Engineer: The target is the SseB protein N-terminal domain-containing protein from Microbacteriaceae: MWSTSPSEPSEPSQPSGGTIVPPVLYLPVIDMPDDQGRMFAVRPLTNGRTGLLAYTALDRLAACCGEQQPWVMLPTPELGRVKQAQAFDVVAFDLPVPTSQRSGGRIA

The starting antibody Fv, numbered sequentially along its heavy (H:) and light (L:) chains, is: VH: QVQLVQSGAEVKKPGSSVKVSCKASGGTFTNYDIHWVRQAPGQGLEWIGDINPEYGTTNYNQKFKGRATITADKSTSTAYMELSSLRSEDTAVYYCARGGLFGLGPRDYWGQGTLVTVSS VL: QIQLTQSPSSLSASVGDRVTITCSASSSLSSLYWYQQKPGKAPKAWIYYTSKLASGVPSRFSGSGSGTDYTLTISSLQPEDFATYYCQQGSSYPWTFGGGTKVEIK

Co-folded model of the target and the binder:
């Protein structure tokens, strides 16, 4: 259940060994302040770990993150390269971002 | 100030290979992907591939997979692109460019270009 | 892979003209980059993330668009703006470029 507080950790989602992971994933990207580029969305989870947000379809990303959310589509094996470049504990698949944590149709 | 300096022009025969270097100065070499882009005379820009210099991981345009090899040397802040089995249509100016990781930004600094001419 | 089609491929215009260049994608993008290139020189990053001007780019330039359709506009063309402009998508590998639009002096 989502919190109305912007800083509340999100509930983790997880693929299991029995879940079929698609060949590509859509990763929301966050603008860095002062025009210093973009990073992938990594959010705190309720279990104290951090999750890289990943979406199995673009319409799912739009529903979960907002209609104006920027994204990059990457082949699923590229997640290892993402982990080397940006720290996170787990991949959170299709996790909804509460509307209280969005602004302008995107993650705030 | 960020600067990318490439190796000089090359004239090659069909069937041979060329290796172009790109030395970066200013900024932190491992914080950005290095991209290779070519431009045939009178033509547009064509993305060849990129490398993450910290981990050595690469991605290639499928058109060049099997012929292009992109590498980086962190100790000299230098990236390399080698293209094998050259053909006359590989005649082009080859650019290196710095960009954000995973395409998360435009190619904001470019080398001066290296003309590679392939002729029999 | 995503194909980008720029239109027109070339145009002739006078100083002071309003110029609009389009870039159409074969599938939806989240953002687009624009580059300016003058003969014999490397491209320069010109517009970031669809609409953000790179440092030093004059305010007469603007970018807009969403989905598959994007534009670069020069509100009042100046002599230094005669160049070839390329779009590039940053949504998925491979990072494809458009074919370019050459802006020439009339």
């Amino acid at each position: 259940m989502w919190s109305t507080s912007p800083s509340e950790p999100s509930e983790p989602s997880q693929p299991s060994g029995g879940t079929i992971v698609p060949p590509v994933l859509y990763l929301p990207v966050i603008d860095m302040p002062d025009d210093q580029g973009r990073m992938f969305a990594v959010r705190p989870l309720t279990n104290g770990r951090t999750g890289l947000l990943a979406y199995t379809a673009l319409d799912r990303l739009a529903a979960c993150c907002g209609e104006q959310q920027p994204w990059v589509m990457l082949p699923t094996p590229e997640l290892g390269r993402v982990k080397q470049a940006q720290a996170f504990d787990v991949v959170a698949f299709d996790l909804p971002v509460p509307t209280s944590q969005r602004s302008g149709g995107r993650i705030a | 100030q960020v600067q990318l300096v490439q190796s000089g022009a090359e004239v090659k025969k069909p069937g041979s290979s060329v290796k172009v270097s790109c030395k970066a100065s200013g900024g932190t070499f491992t914080n950005y992907d290095i991209h290779w882009v070519r431009q045939a005379p009178g033509q547009g820009l064509e993305w060849i591939g990129d490398i993450n210099p910290e981990y050595g991981t690469t991605n290639y345009n499928q058109k060049f997979k099997g012929r292009a090899t992109i590498t980086a040397d962190k100790s000299t802040s230098t990236a390399y692109m080698e293209l094998s089995s050259l053909r006359s249509e590989d005649t082009a100016v080859y650019y290196c460019a710095r960009g954000g990781l995973f395409g998360l930004g435009p190619r904001d600094y470019w080398g001066q270009g290296t003309l590679v001419t392939v002729s029999s | 892979q995503i194909q980008l089609t720029q239109s027109p491929s070339s145009l002739s215009a006078s100083v002071g003209d309003r110029v609009t260049i389009t870039c159409s994608a074969s599938s939806s993008l989240s953002s687009l980059y624009w580059y300016q290139q003058k003969p014999g020189k490397a491209p320069k990053a010109w517009i970031y993330y669809t609409s953000k001007l790179a440092s030093g780019v004059p305010s007469r330039f603007s970018g807009s668009g969403s989905g598959t359709d994007y534009t670069l506009t020069i509100s009042s063309l100046q002599p230094e703006d005669f160049a070839t402009y390329y779009c590039q998508q940053g949504s998925s590998y491979p990072w494809t470029f458009g074919g370019g639009t050459k802006v020439e002096i009339k």

Analyst: All structures and binding outcomes here are computed predictions, with no experiment behind them.

Engineer: Is the L:S30Y variant a stronger binder than the start?

Analyst: No, it's predicted to be far weaker. In CDR-L1, L:S30 rests against target P70 and W71 and hydrogen-bonds to the W71 backbone. With tyrosine, no reliable pose emerges, which suggests the ring is too large for such a close approach.

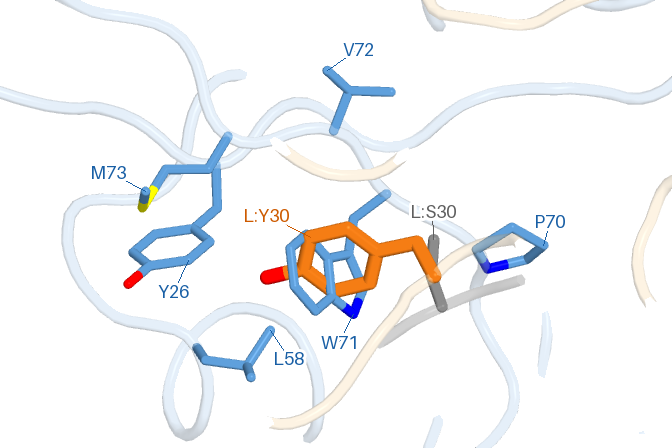
L:S30Y is overlaid on the earlier pose near target P70 and W71, with the old side chain gray, the new one orange and target residues blue. In every panel, a dashed line is a polar contact in that particular model; the text follows the consensus of the predictions, so the two can differ.

Engineer: Claim: the design with H:I51N and H:F102Y binds better than the running best. Agree or disagree?

Analyst: Disagree; it's predicted to bind worse. H:F102 in CDR-H3 sits among target F40, R81, V82 and A85. Tyrosine adds a hydrogen bond to the R81 backbone but loses A85. Position H:51 makes no consistent contact either way. The hydroxyl may suit this largely nonpolar patch poorly, or asparagine may unsettle CDR-H2.

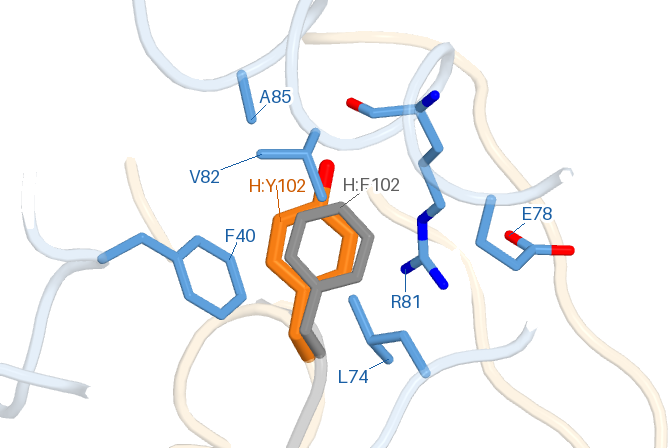
H:F102Y is shown with target F40, R81, V82 and A85.

Engineer: Does H:L104F bring about stronger binding than that of the running best?

Analyst: No, predicted binding weakens sharply. H:L104 in CDR-H3 fits against V29, R38 and F40 on the target's strands. The phenylalanine design cannot be placed with confidence, perhaps because a larger, rigid ring doesn't fit there.

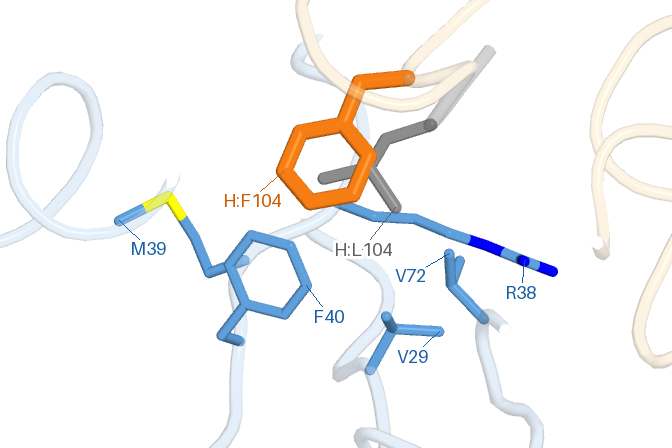
H:L104F is shown with target V29, R38 and F40.

Engineer: Do H:D50R and L:S31G together strengthen binding?

Analyst: No, modelled binding gets much weaker, with no dependable pose. H:D50 in CDR-H2 only grazes target R81, as L:S31 in CDR-L1 does target R38. A new arginine could repel R81, and glycine could loosen its loop, but their effects can't be separated.

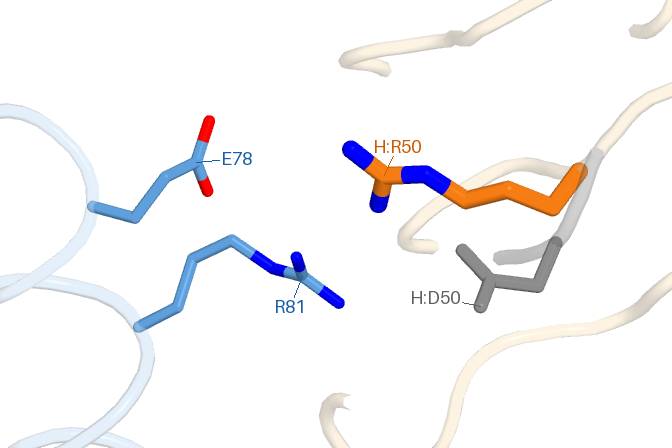
H:D50R is shown with target E78 and R81.

Engineer: Does the H:T57L design bind more tightly or more loosely than the running best?

Analyst: Neither; it's expected to bind about as well, so threonine stays. Both side chains lean on target R81 from CDR-H2, and the extra hydrocarbon apparently adds little.

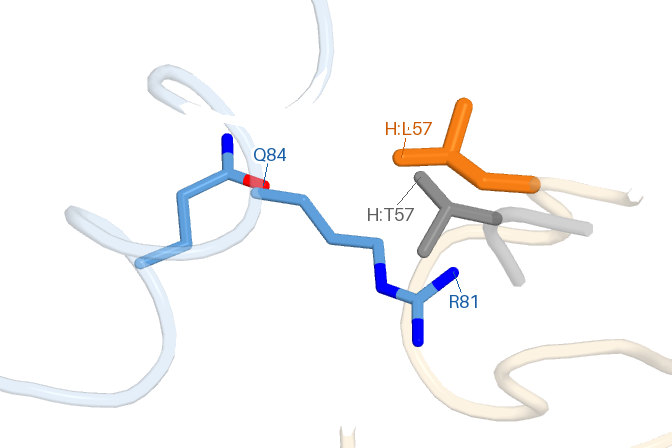
H:T57L is shown with target R81 and Q84.

Engineer: How does binding shift, if at all, with H:F102D?

Analyst: It shifts far downward in the prediction, leaving no trustworthy pose. Aspartate removes the ring that meets target F40 and V82, and burying a charge beside them is probably costly.

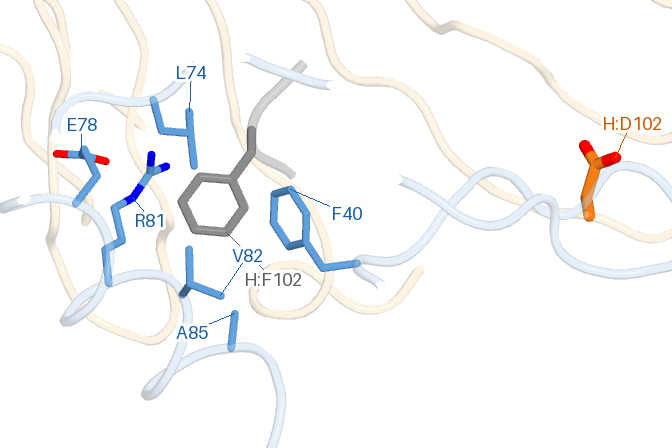
H:F102D is overlaid on the earlier pose near target F40, R81 and V82.

Engineer: Is the design with L:S91D and L:Y93L a stronger binder?

Analyst: No, it's predicted to be much weaker, and its placement is uncertain. In CDR-L3, L:S91 touches target W71 and pairs backbone to backbone with M73, while L:Y93 covers target L74 and P75 and hydrogen-bonds to R81. Either a charge beside that strand or the loss of the tyrosine could be responsible.

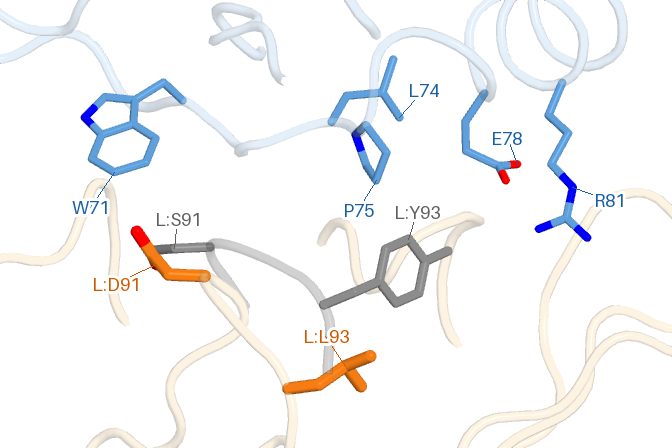
L:S91D and L:Y93L are shown with target W71, L74, P75 and R81.

Engineer: Claim: L:S91N gives a better binder than the running best. Agree or disagree?

Analyst: Agree, it's predicted to bind better, and it becomes the running best. Asparagine keeps serine's contact with target W71 and the backbone pairing with M73, and adds a hydrogen bond to the W71 backbone. Its longer, neutral side chain plausibly secures this strand at a second point.

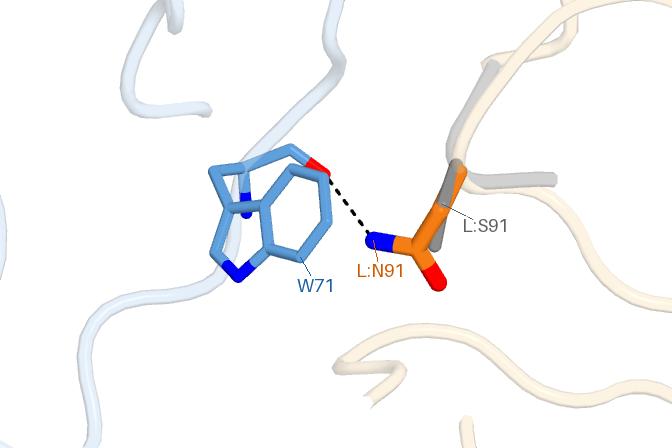
L:S91N is shown with target W71.

Engineer: Does adding L:S30Y and L:G90S bring about stronger binding?

Analyst: No, computed binding weakens greatly, with no convincing pose. Tyrosine again replaces the serine bonded to the backbone of target W71, while L:G90 in CDR-L3 only brushes target V72. L:S30Y is very damaging alone, so this says little about L:G90S.

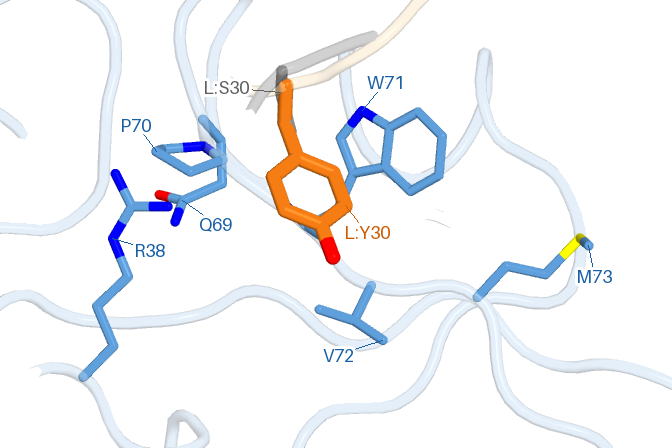
L:S30Y is overlaid on the earlier pose near target P70, W71 and V72.

Engineer: Does H:F102W strengthen binding to the target?

Analyst: No, predicted binding gets weaker. In the running best, phenylalanine contacts target F40, L74, R81 and V82. Tryptophan keeps these and reaches A85, but L:Y93 loses its hydrogen bond to target R81. The larger ring may disturb its neighbours more than the added packing repays.

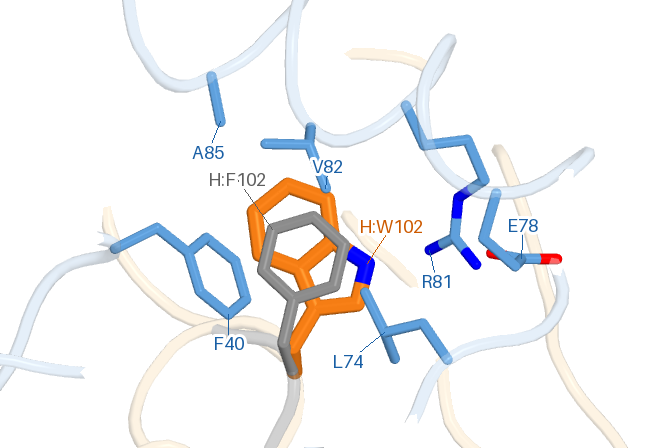
H:F102W is shown with target F40, L74, R81, V82 and A85.

Engineer: With H:L104D and L:Y49Q, does the design bind more tightly or more loosely?

Analyst: More loosely, as modelled. Aspartate trades leucine's packing against target V29, R38 and F40 for a salt bridge to R38 and a hydrogen bond to its backbone. In CDR-L2, tyrosine's contact with target R38 gives way to glutamine touching and hydrogen-bonding to target D31.

The pose moves: the backbones of H:G103 and L:G90 bond to target R38, L:K52 gains a salt bridge to target D31, and L:Y93 loses its bond to target R81. Polar groups must shed water to pair, so the new bonds may not make up for the lost packing.

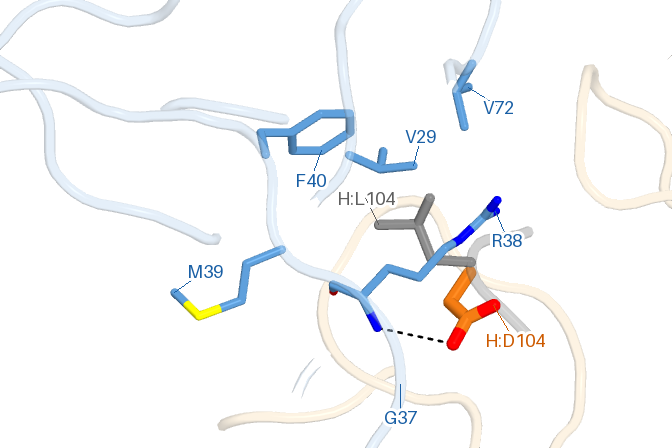
H:L104D is shown with target V29, R38 and F40.

Engineer: How does binding shift, if at all, with H:F102K?

Analyst: It's predicted to shift steeply downward, and no pose is credible. Lysine brings a positive charge to where the ring meets target F40, L74 and V82, and nearby R81 probably makes it still less welcome.

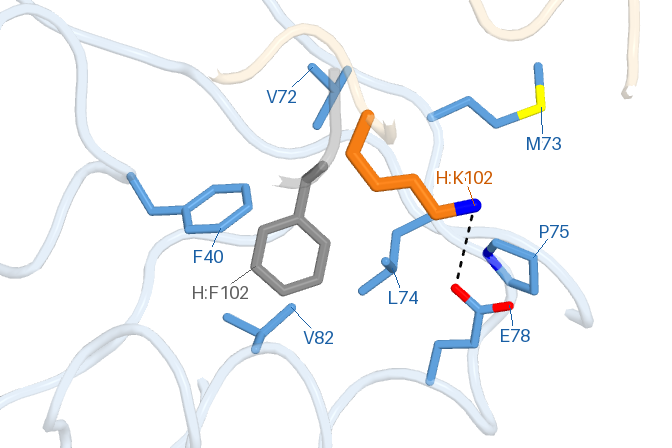
H:F102K is shown with target F40, L74 and V82.

Engineer: Is the L:S92M variant a stronger binder?

Analyst: Yes, stronger in the prediction, and it joins L:S91N in the running best. Serine at this CDR-L3 position touches only target M73, whereas methionine spans W71 and M73. Its flexible, nonpolar chain seems well matched to them. Elsewhere, L:K52 gains packing against target D35, and L:Y93 against target P75.

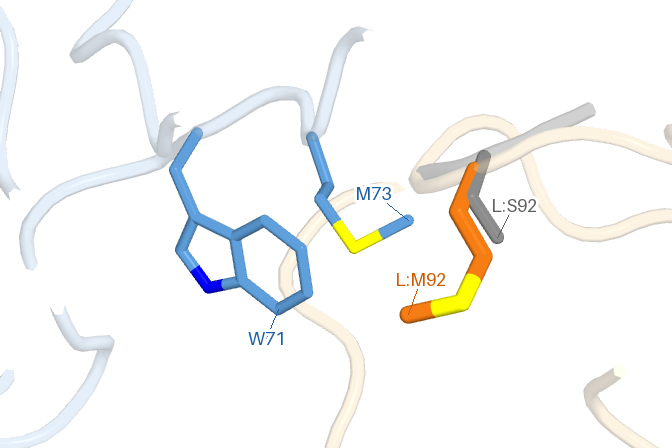
L:S92M is shown with target W71 and M73.

Engineer: Claim: the L:S31F design binds better than the running best. Agree or disagree?

Analyst: Disagree; it's expected to bind worse. In the running best, L:S31 hydrogen-bonds to target R38. Phenylalanine gives that up to lie against target V72, apparently a poor exchange.

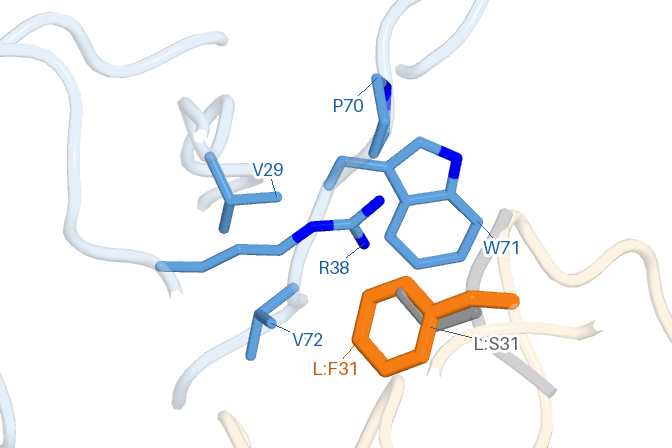
L:S31F is shown with target R38 and V72.

Engineer: Does H:F102E bring about stronger binding?

Analyst: No, modelled binding weakens drastically, without a reliable pose. Like aspartate and lysine, glutamate is a poor substitute for the ring against target F40, L74 and V82. Since both signs of charge fare badly, the site appears to need nonpolar packing.

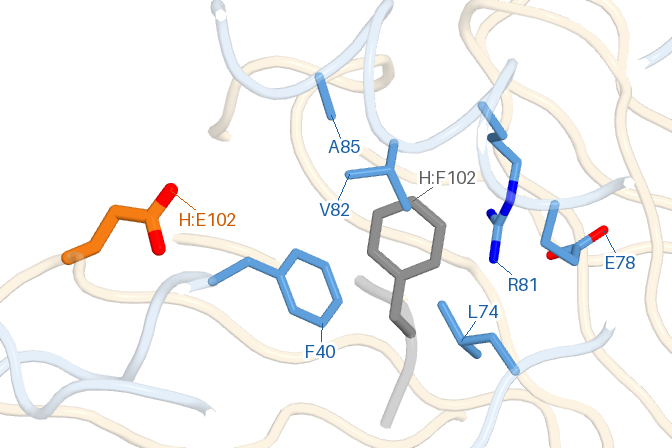
H:F102E is overlaid on the earlier pose near target F40, L74, R81 and V82.

Engineer: Do H:N52D and H:D108Q strengthen binding?

Analyst: Yes, they strengthen predicted binding, and both are carried forward. H:N52 in CDR-H2 hardly reaches target R81, while aspartate lies against it and forms a salt bridge, alongside the one from H:D33. Position H:108 in CDR-H3 has no lasting target contact before or after, and L:S30 loses its packing against target W71. The new charge pair is the likeliest explanation, but neither mutation appears alone.

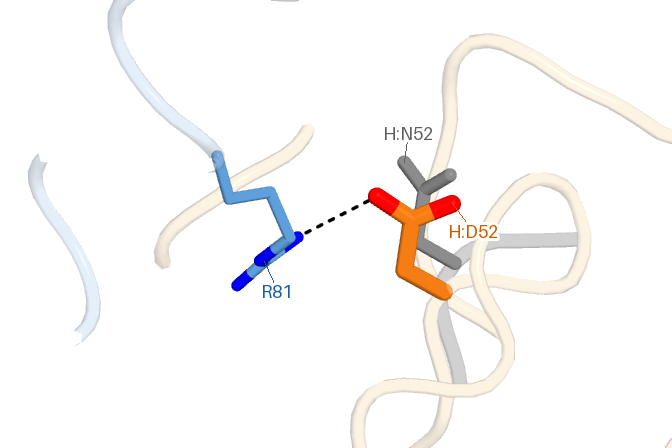
H:N52D is shown with target R81.

Engineer: Does the L:N91L design bind more tightly or more loosely than the running best?

Analyst: Far more loosely, by prediction, with no well-defined pose. Leucine is close to asparagine in size, but its side chain cannot hydrogen-bond to the backbone of target W71. Serine also lacks that bond yet is tolerated, so leucine's nonpolar bulk may additionally disrupt the backbone pairing with target M73.

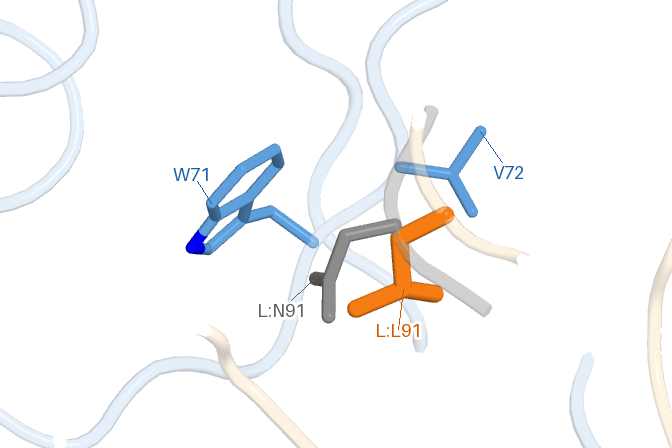
L:N91L is overlaid on the earlier pose near target W71 and V72.

Engineer: How does binding shift, if at all, with L:S30Y on this running best?

Analyst: It shifts far downward in the prediction. L:S30 still touches target P70 and bonds to the W71 backbone, and the tyrosine design again has no clear placement. The gains elsewhere seem to leave no more room for a ring.

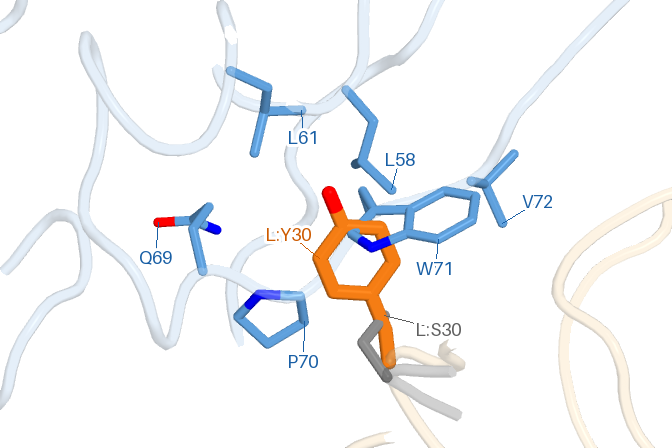
L:S30Y is overlaid on the earlier pose near target Q69, P70 and W71.

Engineer: Which design is best overall?

Analyst: The one carrying L:S91N, L:S92M, H:N52D and H:D108Q, which has a confidently modelled interface and is predicted to bind far better than the start: VH: QVQLVQSGAEVKKPGSSVKVSCKASGGTFTNYDIHWVRQAPGQGLEWIGDIDPEYGTTNYNQKFKGRATITADKSTSTAYMELSSLRSEDTAVYYCARGGLFGLGPRQYWGQGTLVTVSS VL: QIQLTQSPSSLSASVGDRVTITCSASSSLSSLYWYQQKPGKAPKAWIYYTSKLASGVPSRFSGSGSGTDYTLTISSLQPEDFATYYCQQGNMYPWTFGGGTKVEIK

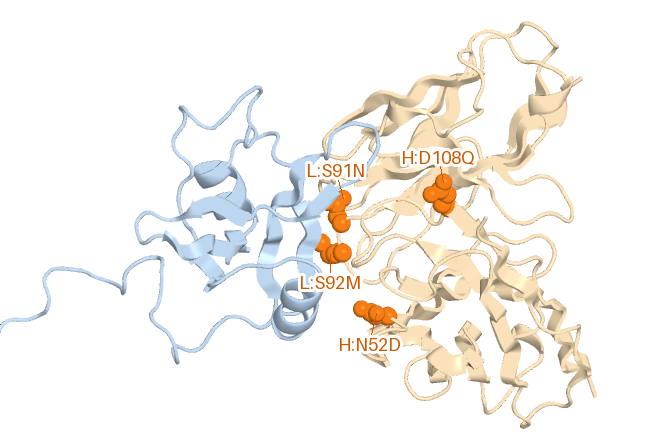
The whole final complex is shown with the target pale blue, the binder pale orange and side chains that differ from the start as orange spheres.

Engineer: What does this target want from a binder?

Analyst: The predictions favor nonpolar side chains of a particular size around target F40: phenylalanine at H:102 and leucine at H:104. Along the target's W71 to M73 strand, they favor asparagine at L:91 for hydrogen bonding, methionine at L:92 for packing and a small serine at L:30. Around target R81 they favor aspartates at H:33 and H:52, while H:57 accepts threonine or leucine. The best design also keeps L:S31 and L:Y49 at target R38, L:K52 at target D35, and L:Y93 at target P75 and E78.

They disfavor charge or tryptophan at H:102, leucine at L:91, and aromatic bulk at L:30, L:31 or H:104. Added contacts tend to help when the existing hydrogen bonds and central nonpolar packing survive.